The target is a polyhydroxyalkanoic acid system protein from Spongiibacteraceae, or possibly one domain of it. Its binding site is a largely nonpolar helical surface bordered by loops and a strand, and the binder is an antibody Fv. All structures and binding effects described here are computed predictions, not experimental measurements.

Target sequence: MANIQITHDYTMPADELKAKIDELAAEMAGRYQLQCTWSADNCMKFQRSGASGEIRINDGHLALSLKLGMMLGAFKSTIEKDMKKFLIDTIR

Starting design: VH: QVQLLQSGAELVRPGASVTLSCKASGYTFTGYIFHWVKQTPVRGLDWIGAFLPALDAAASNQKVKGRAILTADKSSSTAYMELRSLTSEDSAVYYCTRTDLFDYIEVWGTGTTVTVSS VL: DVLMTQTPLSLPVSLGGQASISCRSSQSLLDDDGDSYLEWYLQKPGQSPKLLIYKASNRFSGVPDRFSGSGSGTDFTLKISRVETEDLGVYYCFQTYHVPYTFGGGTKLEIK

Here is the predicted structure of the unmutated complex.
Amino acid sequence: MANIQITHDYTMPADELKAKIDELAAEMAGRYQLQCTWSADNCMKFQRSGASGEIRINDGHLALSLKLGMMLGAFKSTIEKDMKKFLIDTIR
Amino acid sequence: QVQLLQSGAELVRPGASVTLSCKASGYTFTGYIFHWVKQTPVRGLDWIGAFLPALDAAASNQKVKGRAILTADKSSSTAYMELRSLTSEDSAVYYCTRTDLFDYIEVWGTGTTVTVSS
Amino acid sequence: DVLMTQTPLSLPVSLGGQASISCRSSQSLLDDDGDSYLEWYLQKPGQSPKLLIYKASNRFSGVPDRFSGSGSGTDFTLKISRVETEDLGVYYCFQTYHVPYTFGGGTKLEIK
Repeated sequence: MANIQITHDYTMPADELKAKIDELAAEMAGRYQLQCTWSADNCMKFQRSGASGEIRINDGHLALSLKLGMMLGAFKSTIEKDMKKFLIDTIR
Repeated sequence: QVQLLQSGAELVRPGASVTLSCKASGYTFTGYIFHWVKQTPVRGLDWIGAFLPALDAAASNQKVKGRAILTADKSSSTAYMELRSLTSEDSAVYYCTRTDLFDYIEVWGTGTTVTVSS
Repeated sequence: DVLMTQTPLSLPVSLGGQASISCRSSQSLLDDDGDSYLEWYLQKPGQSPKLLIYKASNRFSGVPDRFSGSGSGTDFTLKISRVETEDLGVYYCFQTYHVPYTFGGGTKLEIK
């Protein structure tokens, strides 16, 4: 599996953060055909056949992890860079 | 019902360029990775590179870097490979293939024969 | 680049017999979850390659159970029991763990 792990700090309020995470989930669902669901107040899960991931909220910190099929290995650094940029631009 | 229909045979001169096409049917184009694979009798199968429509991004084998340009047109569901500065070493059958974002090469195209001769 | 070495290059067999094809990788294909990213393909004469085995040992949908894959890490084997005429062609192993992805050189299965 091609593994991507990103951490990101934020200062926005929790309600605003959850709205921004919903926006990210919509983008990922559109790009990668993932099902995105909140599994807890602090955890968004992403799933489809052969892939999984999560965003976990830890009081001022986000942890995003994805396990992707090895055929995406050629694009791992591009995917990671794009997701980091989205977080920086959207979640402050 | 999924098909990858490749363009017809090409006869080209050394130094020229050729563009091969691969039309996808029966599914959403952006949910997959498209690969290009070269086949010759001597070397067998060689992975050339891949294109990921979801990111509009390409990755290619170092052996063909700078000569192979991989693109796609989402509106026509067609993947393209342009090969530049052709030599006799480029004479081969070229396959397009697709993989799920997370799995194996499931679908192979019909192949395009490219013959480079003076 | 990962070198994939297949043996033998040519494999004559009798109808109804058994065939065994070896594939060795120059680097481990084993991930942290215990999966080896090794696939087997058959290319019949005049056709595109077709997937037989993925993750070293899993048969793809519709592949007869007389095909079996085994091995882990660097050493892999494809076995074919009760060889039929439909099994003729060139067999390739293919690794998808290290970029660039690489094929083995092929093994031609032919009837004696």

Binder residues carry the prefix HC (heavy chain) or LC (light chain) and are numbered sequentially along each chain, not by an antibody scheme. Unprefixed residues belong to the target. The site includes the helical residues R31, Y32, M70 to F75, T78 and I79, along with R48 on a strand and Q33 and G50 in loops. Each design is built on and compared with the reference, the best design so far, which is initially the starting design.

## Design 1

With HC A54L, predicted binding is essentially unchanged. This CDR-H2 alanine rests against R31, whereas leucine meets Y32 instead. The larger side chain appears to trade one contact for another, and the change is not kept.

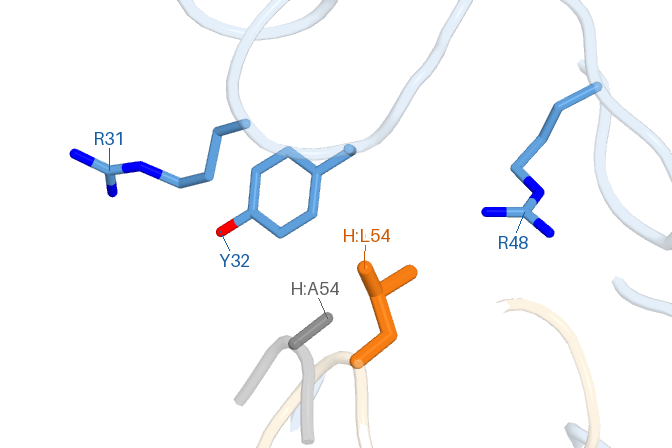
HC A54L is shown near target R31, Y32 and R48, with the old side chain gray, the new one orange and target residues blue. Dashes in these pictures mark polar contacts in a single prediction; only those that persist from model to model count as bonds in the text.

## Design 2

HC G31D leaves predicted binding about the same. The CDR-H1 glycine only grazes Q33, and aspartate forms a hydrogen bond to it, while HC L52 loses contact with L72. An exposed hydrogen bond competes with water, which may limit its value. The reference stands.

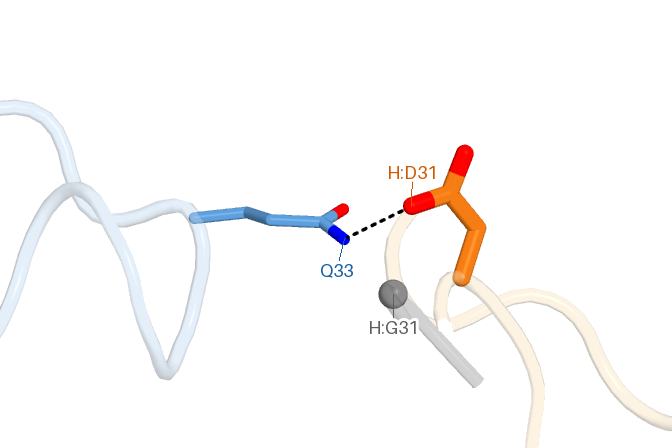
HC G31D is shown beside target Q33.

## Design 3

For HC A50L + HC D100E + LC Y101W, predicted binding is greatly reduced. In the reference, HC A50 lies against F75, HC D100 forms a salt bridge with R48, and LC Y101 contacts M71 and hydrogen-bonds to its backbone. All three replacements are larger, so crowding is plausible. However, the complex cannot be modelled reliably, and no single change can be blamed.

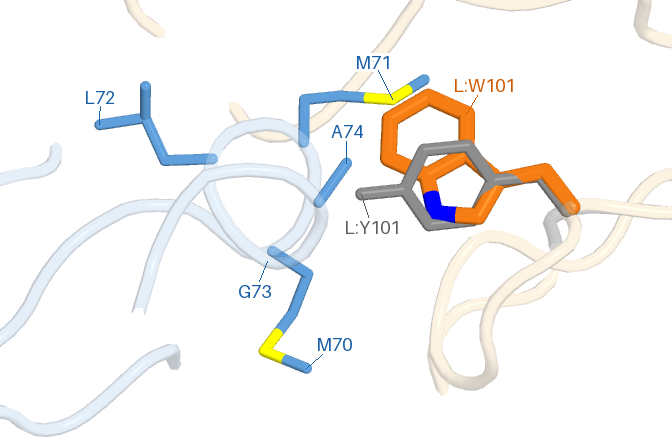
LC Y101W is overlaid on the reference pose, with target M70 to A74.

## Design 4

HC A50I + HC A54F + HC F102S reduces predicted binding. It adds bulk beside F75 and R31 and removes the CDR-H3 ring that sits among L34, R48, A51, L68 and L72. Either crowding or lost nonpolar contact could be responsible, but the placement of this design is too uncertain to tell.

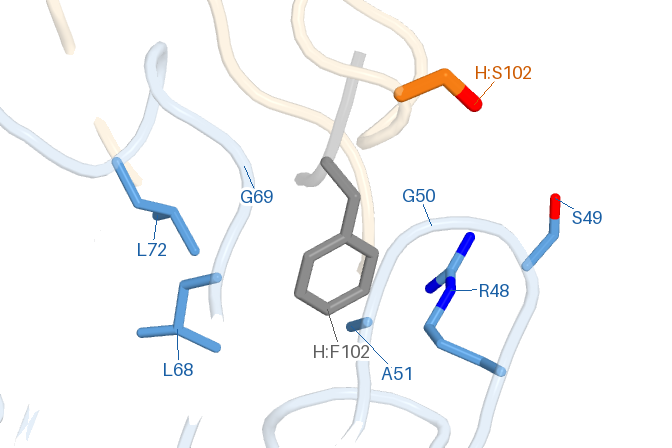
HC F102S is overlaid on the reference pose, with target R48 to A51, L68, G69 and L72.

## Design 5

With HC A57L + HC T99S + LC T96P, predicted binding is improved, and this design becomes the reference. HC A57 reaches only F75, while leucine spans Y32, F75 and I79, a patch suited to a larger nonpolar side chain. HC S99 and LC P96 both retain contact with M71.

Nearby, the backbones of HC A54 and HC L55 gain hydrogen bonds to Q33 and R31, respectively, although HC L55 leaves I79 and HC F102 leaves R48. This comparison alone cannot divide the credit among the changes.

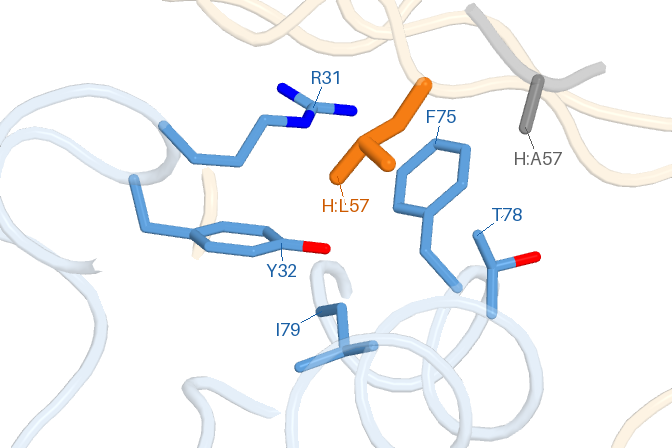
HC A57L is shown with target R31, Y32, F75, T78 and I79.

## Design 6

HC D100E + LC Y37N gives greatly reduced predicted binding. In the current reference, HC D100 merely brushes M71, as does its replacement. LC Y37 in CDR-L1 lies against M70, which the shorter, polar asparagine scarcely reaches. HC S99 also loses M71, and HC L101 loses G50. Uncovering M70 is a plausible cost, though the glutamate may contribute.

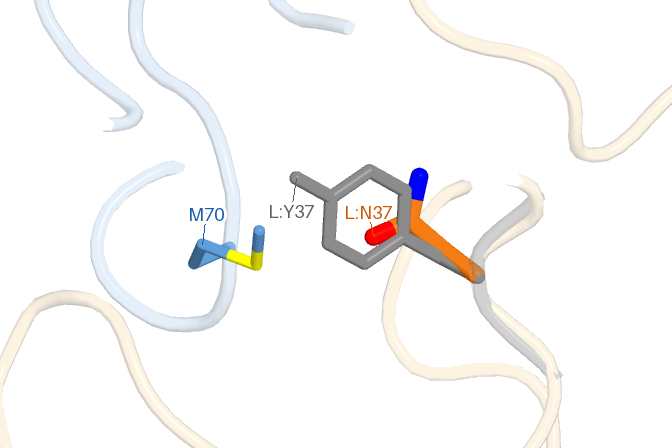
LC Y37N is shown beside target M70, with the reference binder overlaid on the new pose.

## Design 7

After LC D32S, predicted binding is improved, and the change is carried into a new reference. The CDR-L1 aspartate hardly reaches N3, and serine has no stable target contact. Elsewhere, HC F102 gains contact with G69. These contacts do not readily explain the gain, which may come from removing a charge in an acidic loop.

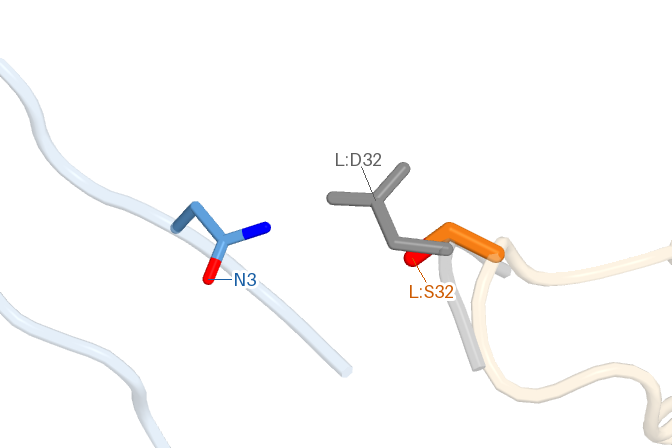
LC D32S is shown with target N3.

## Design 8

For HC A50W + HC L55Y + HC D103N, predicted binding is sharply reduced, and no reliable complex emerges. Large rings replace the alanine facing F75 and the leucine against Y32 and Q33, while a charge near M71 is removed. This is another unfavorable design with an enlarged HC A50, suggesting limited room there, although other changes accompany it each time.

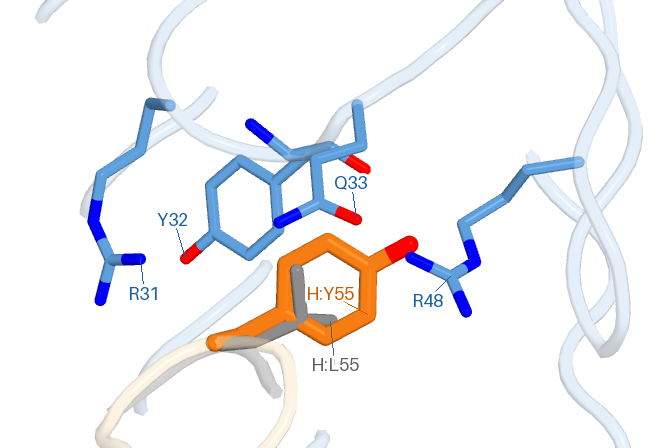
HC L55Y is overlaid on the reference pose, with target R31, Y32, Q33 and R48.

## Design 9

HC L57A restores the original residue, and predicted binding is reduced. Alanine touches T78 but gives up Y32, F75 and I79. The CDR-H2 backbone hydrogen bonds to R31 and Q33 also disappear, and small contact gains elsewhere do not compensate. This isolated change supports a real contribution from the leucine in design 5, probably through both covering the patch and positioning the loop.

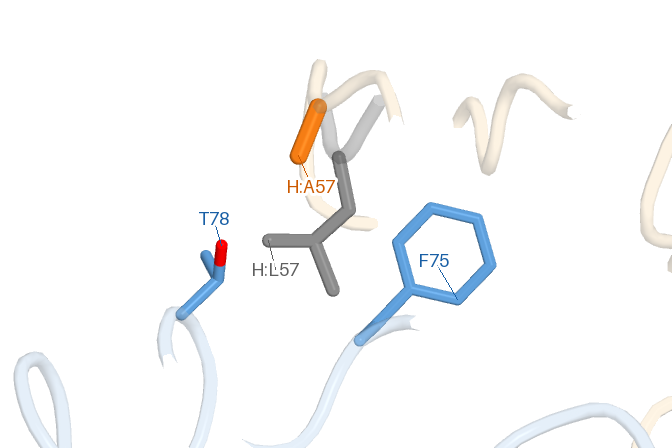
HC L57A is shown with target F75 and T78, with the reference binder overlaid on the new pose.

## Design 10

With HC D103L + LC Y97F, predicted binding is greatly reduced. Both positions are peripheral before and after, the first near M71 and the second near M1. The clearer losses lie elsewhere: HC L57 leaves Y32, HC L55 loses its hydrogen bond to R31, and HC L101 loses its backbone bond with L72. An indirect effect on loop shape is possible, but its source is unresolved.

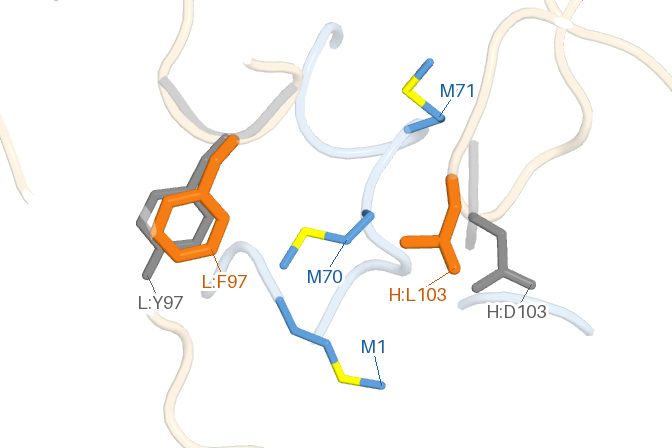
LC Y97F + HC D103L is shown with target M1, M70 and M71.

## Design 11

HC L101V + LC Y97R improves predicted binding and becomes the reference. In CDR-H3, valine keeps the contact with G50 and adds side-chain contact with L72. Its backbone still hydrogen-bonds with M71 and L72, though no longer with M70. In CDR-L3, the tyrosine only skims M1, whereas arginine lies against M70, plausibly through its long aliphatic stem.

LC D31 and LC Y101 also engage M70, and the framework residue HC W47 meets A74. Better enclosure of this helix may explain the gain, but neither change is tested alone.

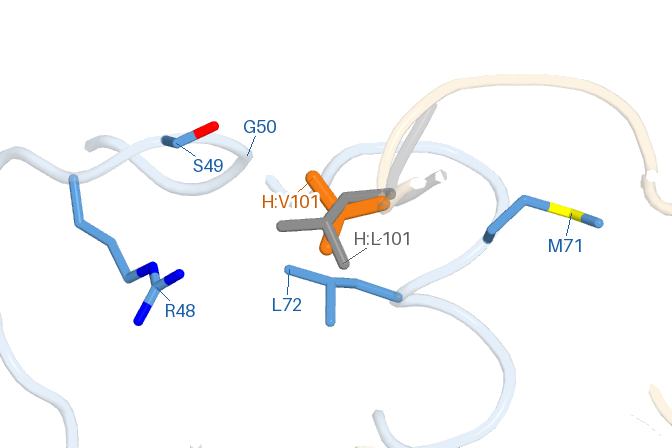
HC L101V is shown with target R48, S49, G50, M71 and L72.

## Design 12

For HC L57I + HC A58I + HC D103S, predicted binding is greatly reduced. HC I57 retains F75 and I79 but misses Y32, HC I58 gains a backbone hydrogen bond to T78, and HC S103 remains peripheral. LC D31 and LC R97 both lose M70. The branching of isoleucine may suit the patch less well than leucine, but the loss could equally stem from the other changes, including another replacement of HC D103.

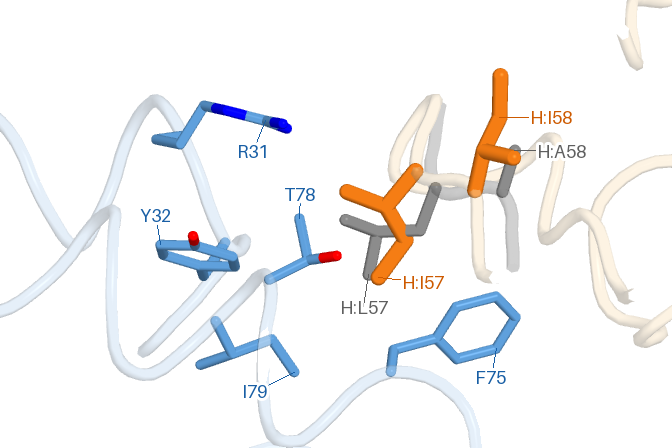
HC L57I + HC A58I is shown with target R31, Y32, F75, T78 and I79.

## Design 13

HC F102E leaves predicted binding roughly unchanged and is not adopted. In this reference the phenylalanine rests only on G50. Glutamate preserves that contact and adds a hydrogen bond to the G50 backbone, while neighboring contacts shift in both directions. An aromatic ring therefore seems dispensable here, at least in this pose.

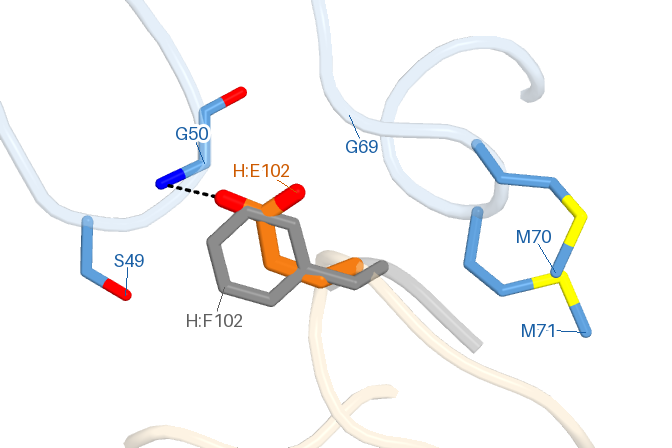
HC F102E is shown with target S49, G50, G69, M70 and M71.

## Design 14

With LC Y101W, now made alone, predicted binding is about the same, so tyrosine stays. Tryptophan keeps the contacts with M71 and A74 but loses the hydrogen bonds to the backbone of M70, M71 and A74. A new backbone bond between HC F102 and M70 may help offset this. The tolerance points toward the HC changes as the cause in design 3, although the background differs.

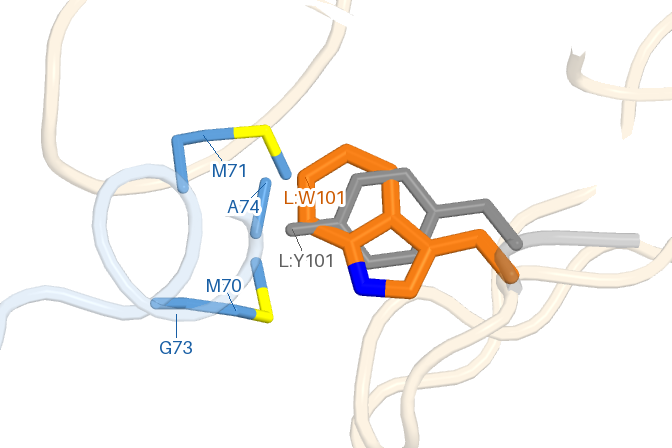
LC Y101W is shown with target M70, M71, G73 and A74.

## Design 15

Predicted binding with HC I105L is effectively unchanged. Leucine sits more closely against M71 than isoleucine does, but that methionine is already well surrounded, so further contact may add little. The change is not kept.

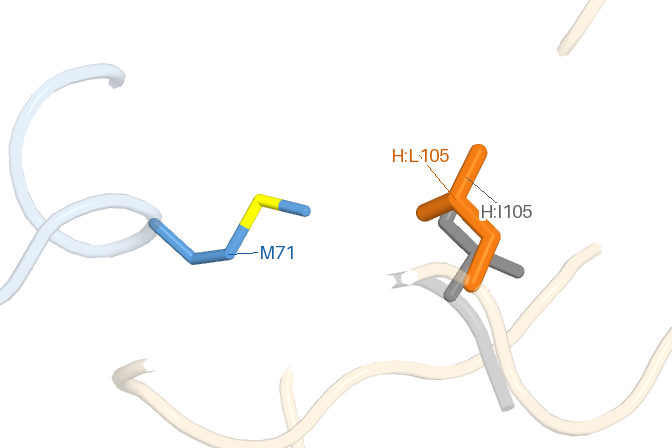
HC I105L is shown beside target M71.

## Final design and target preferences

Design 11 is the best overall, carrying HC A57L + HC T99S + HC L101V + LC D32S + LC T96P + LC Y97R. Its predicted binding is greatly improved over the start, and its interface is modelled with confidence.

Final design: VH: QVQLLQSGAELVRPGASVTLSCKASGYTFTGYIFHWVKQTPVRGLDWIGAFLPALDLAASNQKVKGRAILTADKSSSTAYMELRSLTSEDSAVYYCTRSDVFDYIEVWGTGTTVTVSS VL: DVLMTQTPLSLPVSLGGQASISCRSSQSLLDSDGDSYLEWYLQKPGQSPKLLIYKASNRFSGVPDRFSGSGSGTDFTLKISRVETEDLGVYYCFQPRHVPYTFGGGTKLEIK

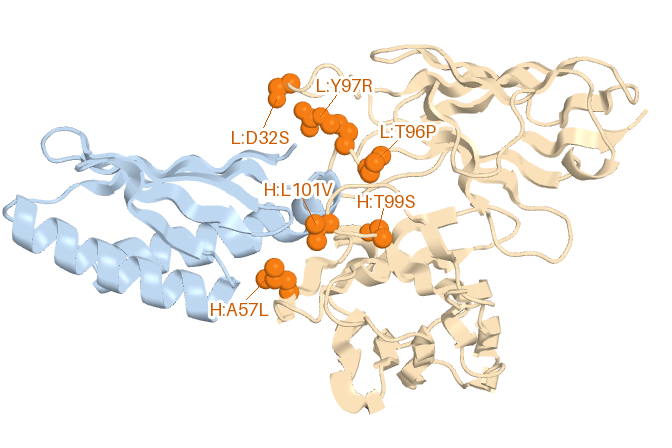
The final complex is shown with the target pale blue, the binder pale orange and side chains that differ from the start as orange spheres.

The predictions favor a binder that encloses target M70, M71, L72, A74 and F75 with mostly nonpolar surfaces. HC I33, HC H35, HC S99 and LC P96 surround M71, together with a tyrosine or tryptophan at LC 101. Long or aromatic side chains, LC R97 and LC Y37, cover M70, and a compact valine at HC 101 meets L72 while its backbone bonds to the target's. The best-supported individual choices are leucine at HC 57, bridging Y32, F75 and I79, and serine rather than aspartate at LC 32.

The predictions argue against shrinking HC L57 to alanine. More tentatively, because these changes occur only in combinations, they disfavor enlarging HC A50, shortening LC Y37, and replacing HC D100 or HC D103. Extra bulk at HC 54 and added hydrogen bonds from HC 31 or HC 102 bring no clear predicted benefit.